A tryptophan, bearing the largest of all side chains, sits on a helix of a bacterial HAD family hydrolase. The site around it is mostly helical and mixes charged residues with nonpolar ones. This hydrolase is our target, and the binder is a nanobody (VHH).

Target sequence: MIRALIFDFDGLILETEEPIYRSWKEVYEARGVALPFELWVKTVGSSNQAFHPQRYLEQRLGAPLPQDVLDRRIARRVELVLAEPLMPGVADLAEAARAQGMKVGVASSSSRDWVRGHLERLGIVDLIDCLRTRDDVEHVKPDPDLYLASLDCLGVAAGEAVAIEDSPNGITAAKSAGLRCVVVPNSITAGLDLSQADLRLTSLADVTLPQLLERLGQTK

Starting nanobody: EVQLVESGGGLVQAGGSLRLSCAASGFTFSESAMYWYRQAPGKQRVVVASIFKDGDTFYSNSVKGRFTISRDNAKNTVYLQMNSLKPEDTAVYYCARIYATEIYGALHWGQGTQVTVSS

Computed backbone of the complex, before any changes:
């Protein structure tokens, strides 16, 4: 019997990854250099980075980028994230889960201050029974620590919880902790190997909570 | 503990002016970007103006030329001078502190101050 939903944050509750790409793309285009999306995707979830956007651009320009440009690029990424709405279906699913007595958690590789600040902005912080972030664990995803800490906080067993993820690292973390995992890819992660997930959805807006649980083999 | 306390809101007639202040504590103010956001009834919270640690500023198109953001690092305070106010400027105005690197982020909000622009 499923008693909890545990949401990833970055790329699932809120689109935070595409803004990083867009902020670099703007810096490149201002200098007449294209930023290939294919090279950018190689940086997602990889420890063997083949692409470093700052170094790549500086090599093409033959000069270092000024610090004020680098600072402004980071600020621009933040502006783009702050313009993003809550991803479709997240609030409805969380509210439906709580209405039938289920717990709702968030497990994020990002810092607590970042995640909480956005949950407040998005108006859903009160839907979250447990928030576990980088500040709460020694190792973030793909290690299972965040999901194990979330299960402990929520007081549920791994077989009683469903993880909702967007990325291979997140799927690996959830499966290693013993959870069933629903993946909802975004433009950055759609082309990656997501096959370890138990269920793949295009959007959380395409399913009700009873339909989700039925598809996972849980009768309501 | 990070605290952001906005003040200076109120009721003003169209064409008037207000100056908002945000007193900050609990972080190194001079190293943070500071922002003003606003939230009109039934709408999302949106950026109005920003000021970075080097003093550079940015404004949304709807307020450019009418609003001025400034900071006083000695007083840990950020300001928003709002001139030529219009009824569509009516909103709760939030001060925000943002600190970000490639690998770390922090986003803090104040509790907001109401600005109401009549007729």
């Amino acid at each position: 019997m499923i008693r909890a939903l545990i949401f990833d944050f970055d790329g699932l509750i809120l689109e935070t990854e595409e803004p990083i790409y867009r902020s670099w793309k703007e810096v490149y285009e201002a200098r007449g250099v294209a930023l290939p999306f294919e090279l950018w995707v190689k940086t997602v979830g990889s420890s063997n980075q083949a692409f470093h956007p700052q170094r790549y651009l500086e090599q093409r320009l033959g000069a270092p980028l000024p610090q004020d440009v680098l600072d402004r690029r980071i600020a621009r990424r933040v502006e783009l994230v702050l313009a993003e709405p809550l991803m479709p279906g997240v609030a409805d699913l969380a509210e439906a889960a709580r209405a039938q007595g289920m717990k709702v958690g968030v497990a994020s590789s990002s810092s607590r201050d970042w995640v909480r600040g956005h949950l407040e902005r998005l108006g859903i912080v009160d839907l979250i029974d447990c928030l576990r972030t980088r500040d709460d664990v020694e190792h973030v995803k793909p290690d299972p620590d965040l999901y194990l800490a979330s299960l402990d906080c929520l007081g549920v067993a791994a077989g009683e919880a469903v993880a909702i993820e967007d990325s291979p690292n997140g799927i690996t973390a959830a499966k290693s902790a013993g959870l069933r995992c629903v993946v909802v890819p975004n433009s950055i992660t759609a082309g990656l190997d997501l096959s370890q997930a138990d269920l793949r959805l295009t959007s959380l807006a395409d399913v009700t909570l009873p339909q989700l649980l039925e598809r996972l083999g849980q009768t309501k | 503990e990070v605290q952001l306390v906005e003040s200076g809101g109120g009721l003003v007639q169209a064409g008037g002016s207000l100056r908002l202040s945000c007193a900050a504590s609990g972080f190194t103010f001079s190293e943070s970007a500071m922002y003003w956001y606003r939230q009109a009834p039934g709408k999302q919270r949106v950026v109005v103006a920003s000021i970075f640690k080097d003093g550079d500023t940015f404004y949304s198109n709807s307020v450019k030329g009418r609003f001025t953001i400034s900071r006083d690092n000695a007083k840990n305070t950020v300001y928003l001078q709002m001139n030529s106010l219009k009824p569509e400027d009516t909103a709760v105005y939030y001060c925000a502190r943002i600190y970000a690197t490639e690998i770390y982020g922090a986003l803090h909000w104040g509790q907001g101050t109401q600005v109401t622009v009549s007729s």

The structures here are computed rather than measured, as is every verdict on whether binding rises, falls or holds steady. Each trial alters the parent sequence, meaning the best design so far, and is compared with it. Residues are numbered sequentially along each chain, without an antibody numbering scheme.

Q: What happens with proline in place of Glu102 and valine in place of Ala106, both in the nanobody's CDR3 loop?

A: Computed binding goes down sharply. In the parent sequence, Glu102 forms a salt bridge with the target's Arg73, while Ala106 only grazes the target's Asp113 and Trp114. The variant has no reliably modelled position on the target. Proline removes the charge and restricts the backbone, either of which could hurt, but its effect cannot be separated from the valine's.

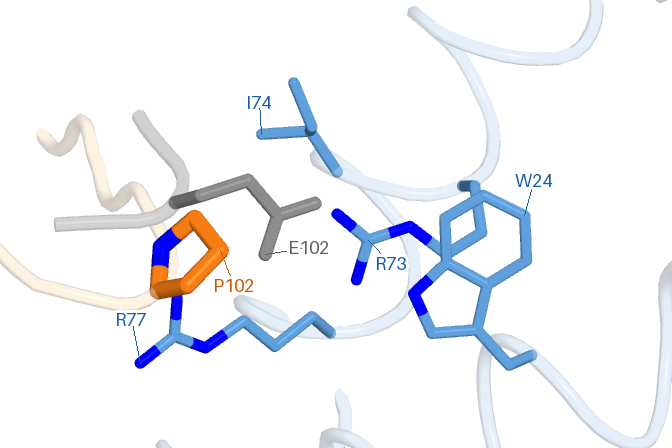
Proline in place of Glu102, with the old side chain gray, the new one orange, and target residues Trp24, Arg73, Ile74 and Arg77 blue. Throughout, dashed lines are the polar contacts of just the one model drawn; some don't hold up in repeat predictions, and the text doesn't count them.

Q: How about threonine in place of Ile98, near the start of CDR3?

A: This is predicted to be strongly deleterious. Ile98 rests against the target's Val78, and with threonine the arrangement of the complex becomes uncertain. Both side chains branch near the backbone, but threonine carries a hydroxyl, which probably suits this nonpolar spot poorly.

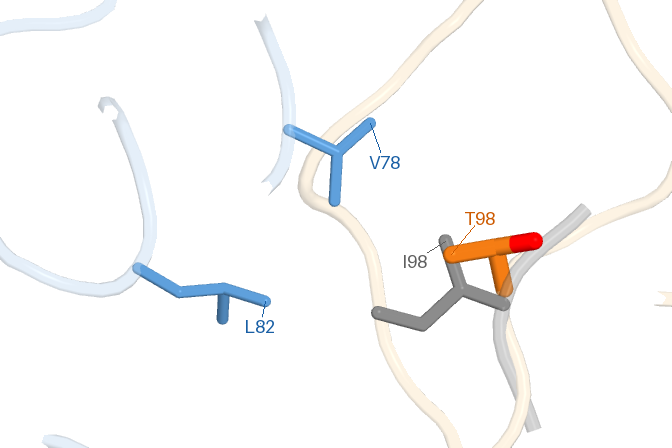
An overlay of threonine in place of Ile98, beside the target's Val78 and Leu82.

Q: What does arginine in place of Leu107 do, further along CDR3?

A: It ranks far worse. Leu107 lies against the target's Gly117 and His118, where glycine's lack of a side chain lets a neighbour come close to the helix. No dependable contacts emerge for arginine, though a long, charged group would plausibly be hard to fit there.

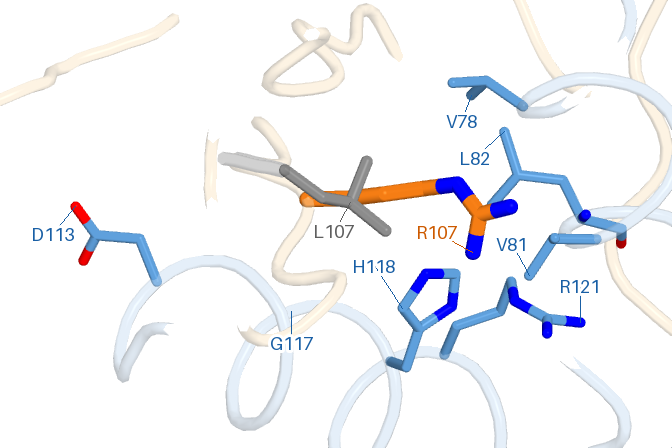
Arginine in place of Leu107, overlaid among target residues including Leu82, Gly117, His118 and Arg121.

Q: And proline in place of Ile103, together with leucine in place of Ala106?

A: The pair is expected to hurt a great deal. Both CDR3 residues make only glancing contact beforehand, Ile103 with the target's Arg134 and Ala106 with its Asp113 and Trp114. The variant cannot be placed with confidence, and such light contacts do not explain the drop. A change in loop shape is one possibility.

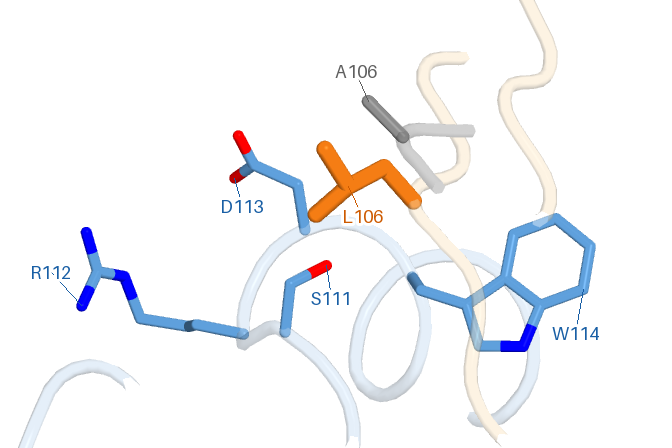
An overlay of leucine in place of Ala106, near the target's Ser111, Arg112, Asp113 and Trp114.

Q: How does lysine in place of Leu107 fare?

A: It is far inferior by the score. Leucine's fit against the target's Gly117 and His118 gives way to an unsettled model of the complex. Lysine is slimmer than arginine yet also does badly, which suggests that the position prefers a nonpolar side chain.

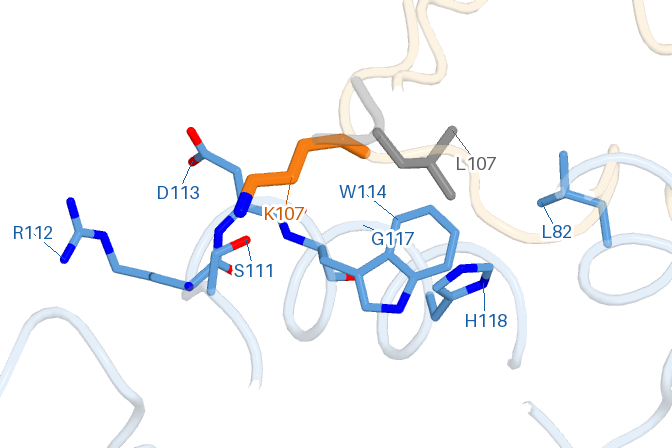
Lysine in place of Leu107, overlaid near target residues including Asp113, Trp114, Gly117 and His118.

Q: What about asparagine in place of Thr101 and histidine in place of Leu107, both in CDR3?

A: Computed binding falls a long way. The parent sequence has a hydrogen bond from the Thr101 backbone to the target's Arg77, along with the Leu107 packing, and neither new residue can be located reliably. A polar ring may be a poor stand-in for leucine, although either substitution could be responsible.

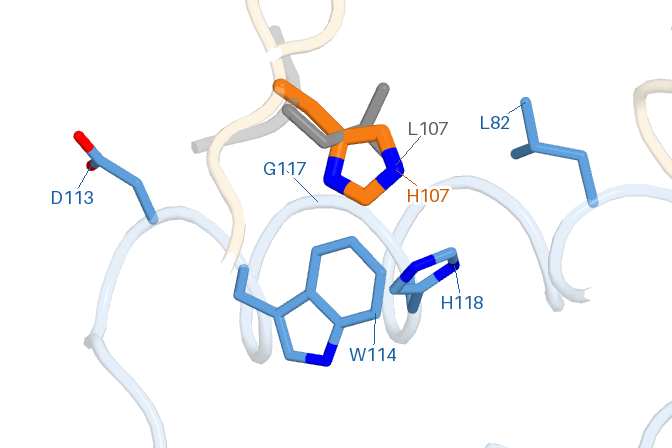
Histidine in place of Leu107, with the target's Leu82, Asp113, Trp114, Gly117 and His118.

Q: Over in CDR1, what comes of phenylalanine in place of Tyr35?

A: The variant ranks much worse. Tyr35 merely brushes the target's Ala75, and phenylalanine lacks only its hydroxyl, yet the modelled nanobody no longer takes up a clear position. The contacts offer no explanation.

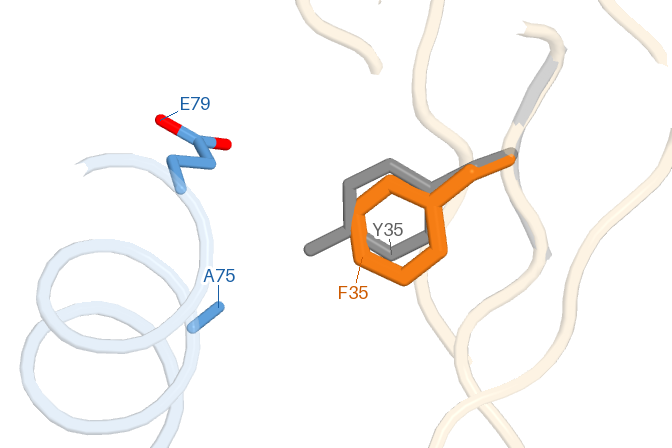
An overlay of phenylalanine in place of Tyr35, next to the target's Ala75 and Glu79.

Q: What is the effect of tryptophan in place of Glu102 in CDR3?

A: It is predicted to be highly deleterious. A bulky, neutral ring cannot reproduce glutamate's salt bridge with the target's Arg73, and no trustworthy contacts appear in exchange. Since this substitution comes alone, it points more directly to a preference for the acid.

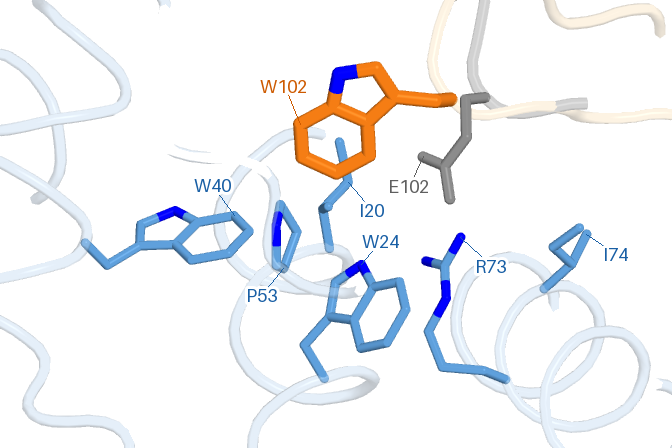
Tryptophan in place of Glu102, among target residues including Trp24, Trp40, Arg73 and Ile74.

Q: What if phenylalanine in place of Tyr35 is combined with arginine in place of Phe52 in CDR2?

A: Together they are expected to hurt badly. Phe52 leans on the target's Ala75, a small nonpolar residue with little to offer arginine, and the variant's placement is unresolved. The substitution at 35 already ranks far worse alone, so arginine's share is unknown.

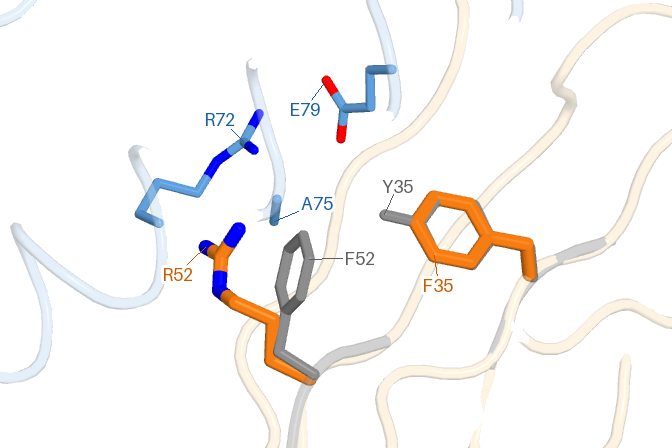
Arginine in place of Phe52 and phenylalanine in place of Tyr35, overlaid by the target's Arg72, Ala75 and Glu79.

Q: How does CDR3 take glutamate in place of both Tyr104 and Leu107?

A: Computed binding goes down steeply. Tyr104 sits against the target's Ser111, and Leu107 against its Gly117 and His118, whereas the glutamates have no well-defined partners. Lost packing and added negative charge near the target's Asp113 are both plausible causes, and neither substitution is isolated.

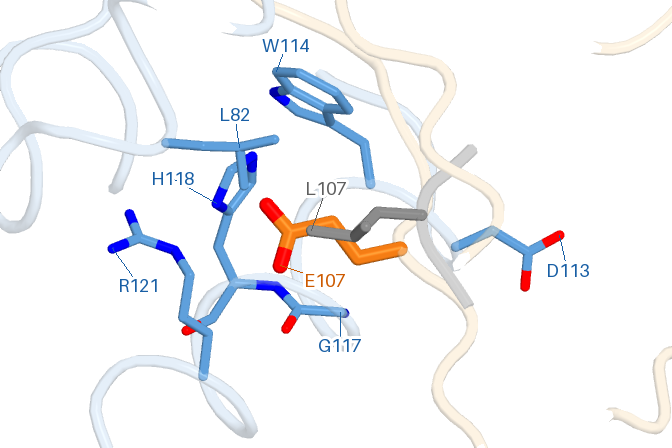
An overlay of glutamate in place of Leu107, with target residues including Asp113, Gly117, His118 and Arg121.

Q: What follows from alanine in place of Thr101?

A: This ranks far worse, so the starting nanobody is still the parent sequence. Thr101 bonds to the target's Arg77 through its backbone, which alanine could also do, yet the variant yields no convincing complex. That contact does not account for the result. Perhaps threonine helps shape CDR3.

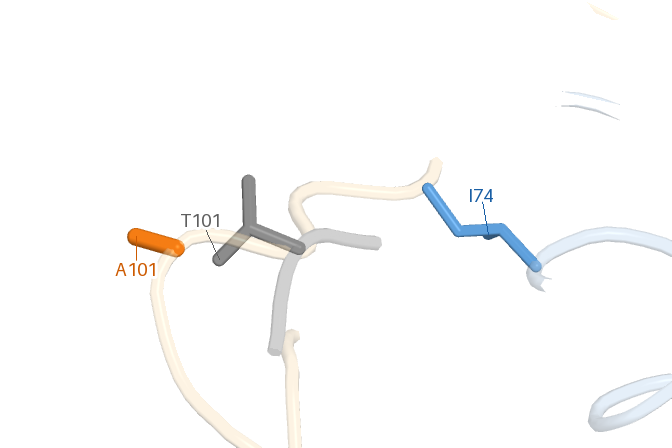
Alanine in place of Thr101, near the target's Ile74.

Q: What does lysine in place of Phe58 do in CDR2?

A: Computed binding goes up sharply, and this variant becomes the parent sequence. Phe58 has no lasting contact with the target, while lysine's long, positively charged side chain forms a salt bridge with the target's Glu79. The nanobody's Tyr35 also comes to rest on the target's Leu82. The gain could reflect the charge pair, the added packing or the removal of the phenylalanine.

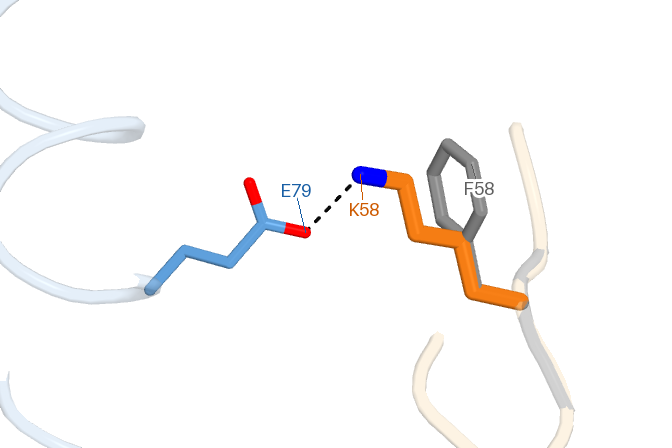
An overlay of lysine in place of Phe58, with the target's Glu79.

Q: How about threonine in place of Lys58 in CDR2, with leucine in place of Gly105 in CDR3?

A: The pair is predicted to be beneficial, and both substitutions are carried forward. Threonine gives up the bridge to the target's Glu79 and finds no regular partner. Leu105 keeps glycine's backbone hydrogen bond to the target's Ser111 and adds packing against Trp114, the target tryptophan we began with. The nanobody's Leu107 now meets that ring too.

Covering a broad aromatic surface with leucines is a likely source of the gain, though no variant tests Leu105 alone. Evidently a design can rank well without the salt bridge at 58.

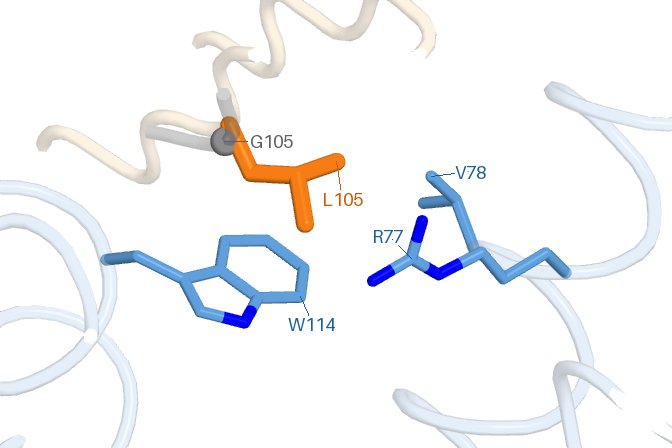
Leucine in place of Gly105, with the target's Arg77, Val78 and Trp114.

Q: What happens with valine in place of Ile98 in CDR3?

A: It is superior by the score and joins the parent sequence. Valine is one carbon shorter and rests on the target's Val78 just as isoleucine does, so the contacts alone do not explain the gain. It may simply fit more comfortably. Threonine has almost the same shape and ranks far worse, albeit in an earlier parent sequence, which suggests that nonpolar character matters here.

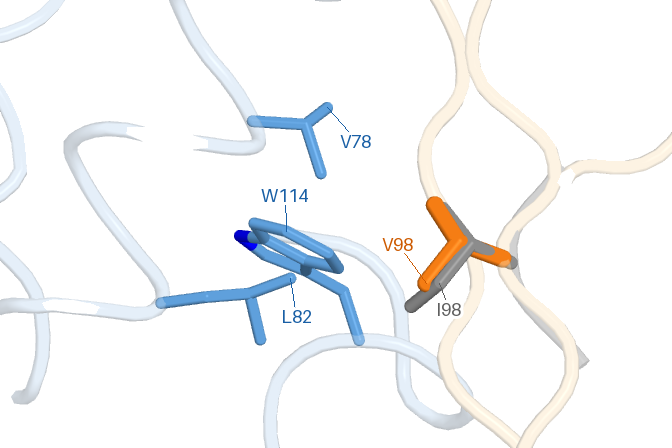
Valine in place of Ile98, with the target's Val78, Leu82 and Trp114.

Q: And tyrosine in place of Glu102?

A: This is expected to hurt, and the parent sequence keeps its glutamate. The salt bridge with the target's Arg73 is traded for faint contact with its His52 and Ile74. As with tryptophan, a neutral ring seems unable to make up for the lost charge pair.

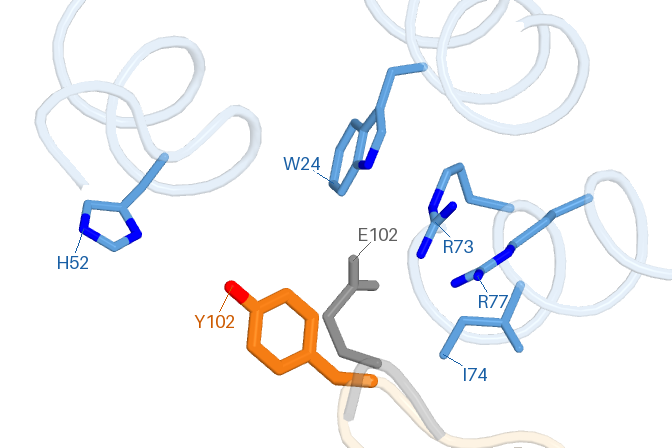
Tyrosine in place of Glu102, with the target's Trp24, His52, Arg73, Ile74 and Arg77.

The best design overall has threonine in place of Phe58, valine in place of Ile98 and leucine in place of Gly105. It ranks far better than the start, and its interface is predicted with confidence.

Final nanobody: EVQLVESGGGLVQAGGSLRLSCAASGFTFSESAMYWYRQAPGKQRVVVASIFKDGDTTYSNSVKGRFTISRDNAKNTVYLQMNSLKPEDTAVYYCARVYATEIYLALHWGQGTQVTVSS

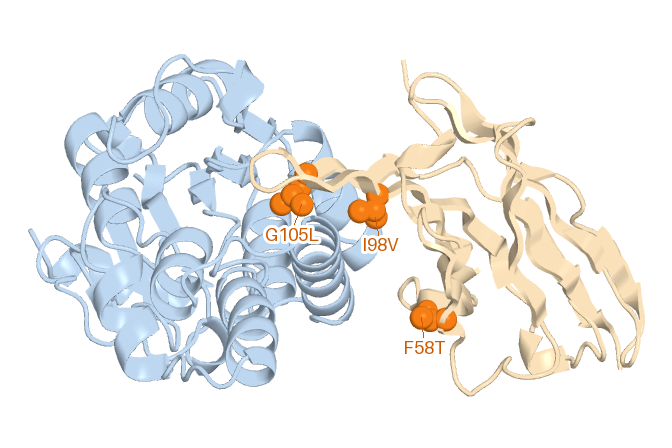
The whole final complex, with the target pale blue, the nanobody pale orange and the side chains that differ from the start as orange spheres.

Against this target, the predictions favor an interface carried mainly by CDR3 and built around nonpolar side chains. The nanobody's compact Val98 meets the target's Val78, its Leu105 and Leu107 share the target's Trp114, and Leu107 also covers the target's Gly117 and His118.

Polar contacts surround that patch. An acid is favored at nanobody position 102, opposite the target's Arg73. The nanobody's Tyr104, His108 and Leu107 backbone form hydrogen bonds with the target's Asp113, while the backbones of Ile103 and Leu105 bond to the target's Arg134 and Ser111, respectively. Outside CDR3, Tyr35 lies on the target's Leu82, and framework residues Tyr37 and Trp109 meet its Arg121, with Trp109 also bonding to the backbone of the target's Gly117. At nanobody position 58, the higher-ranked designs carry lysine or threonine instead of phenylalanine.

The predictions argue against charge at nanobody position 107, a polar side chain at 98, aromatic rings at 102, phenylalanine at 35 and alanine at 101. Prolines at 102 or 103 and larger residues at 106 also call for caution, although they appear only in combination.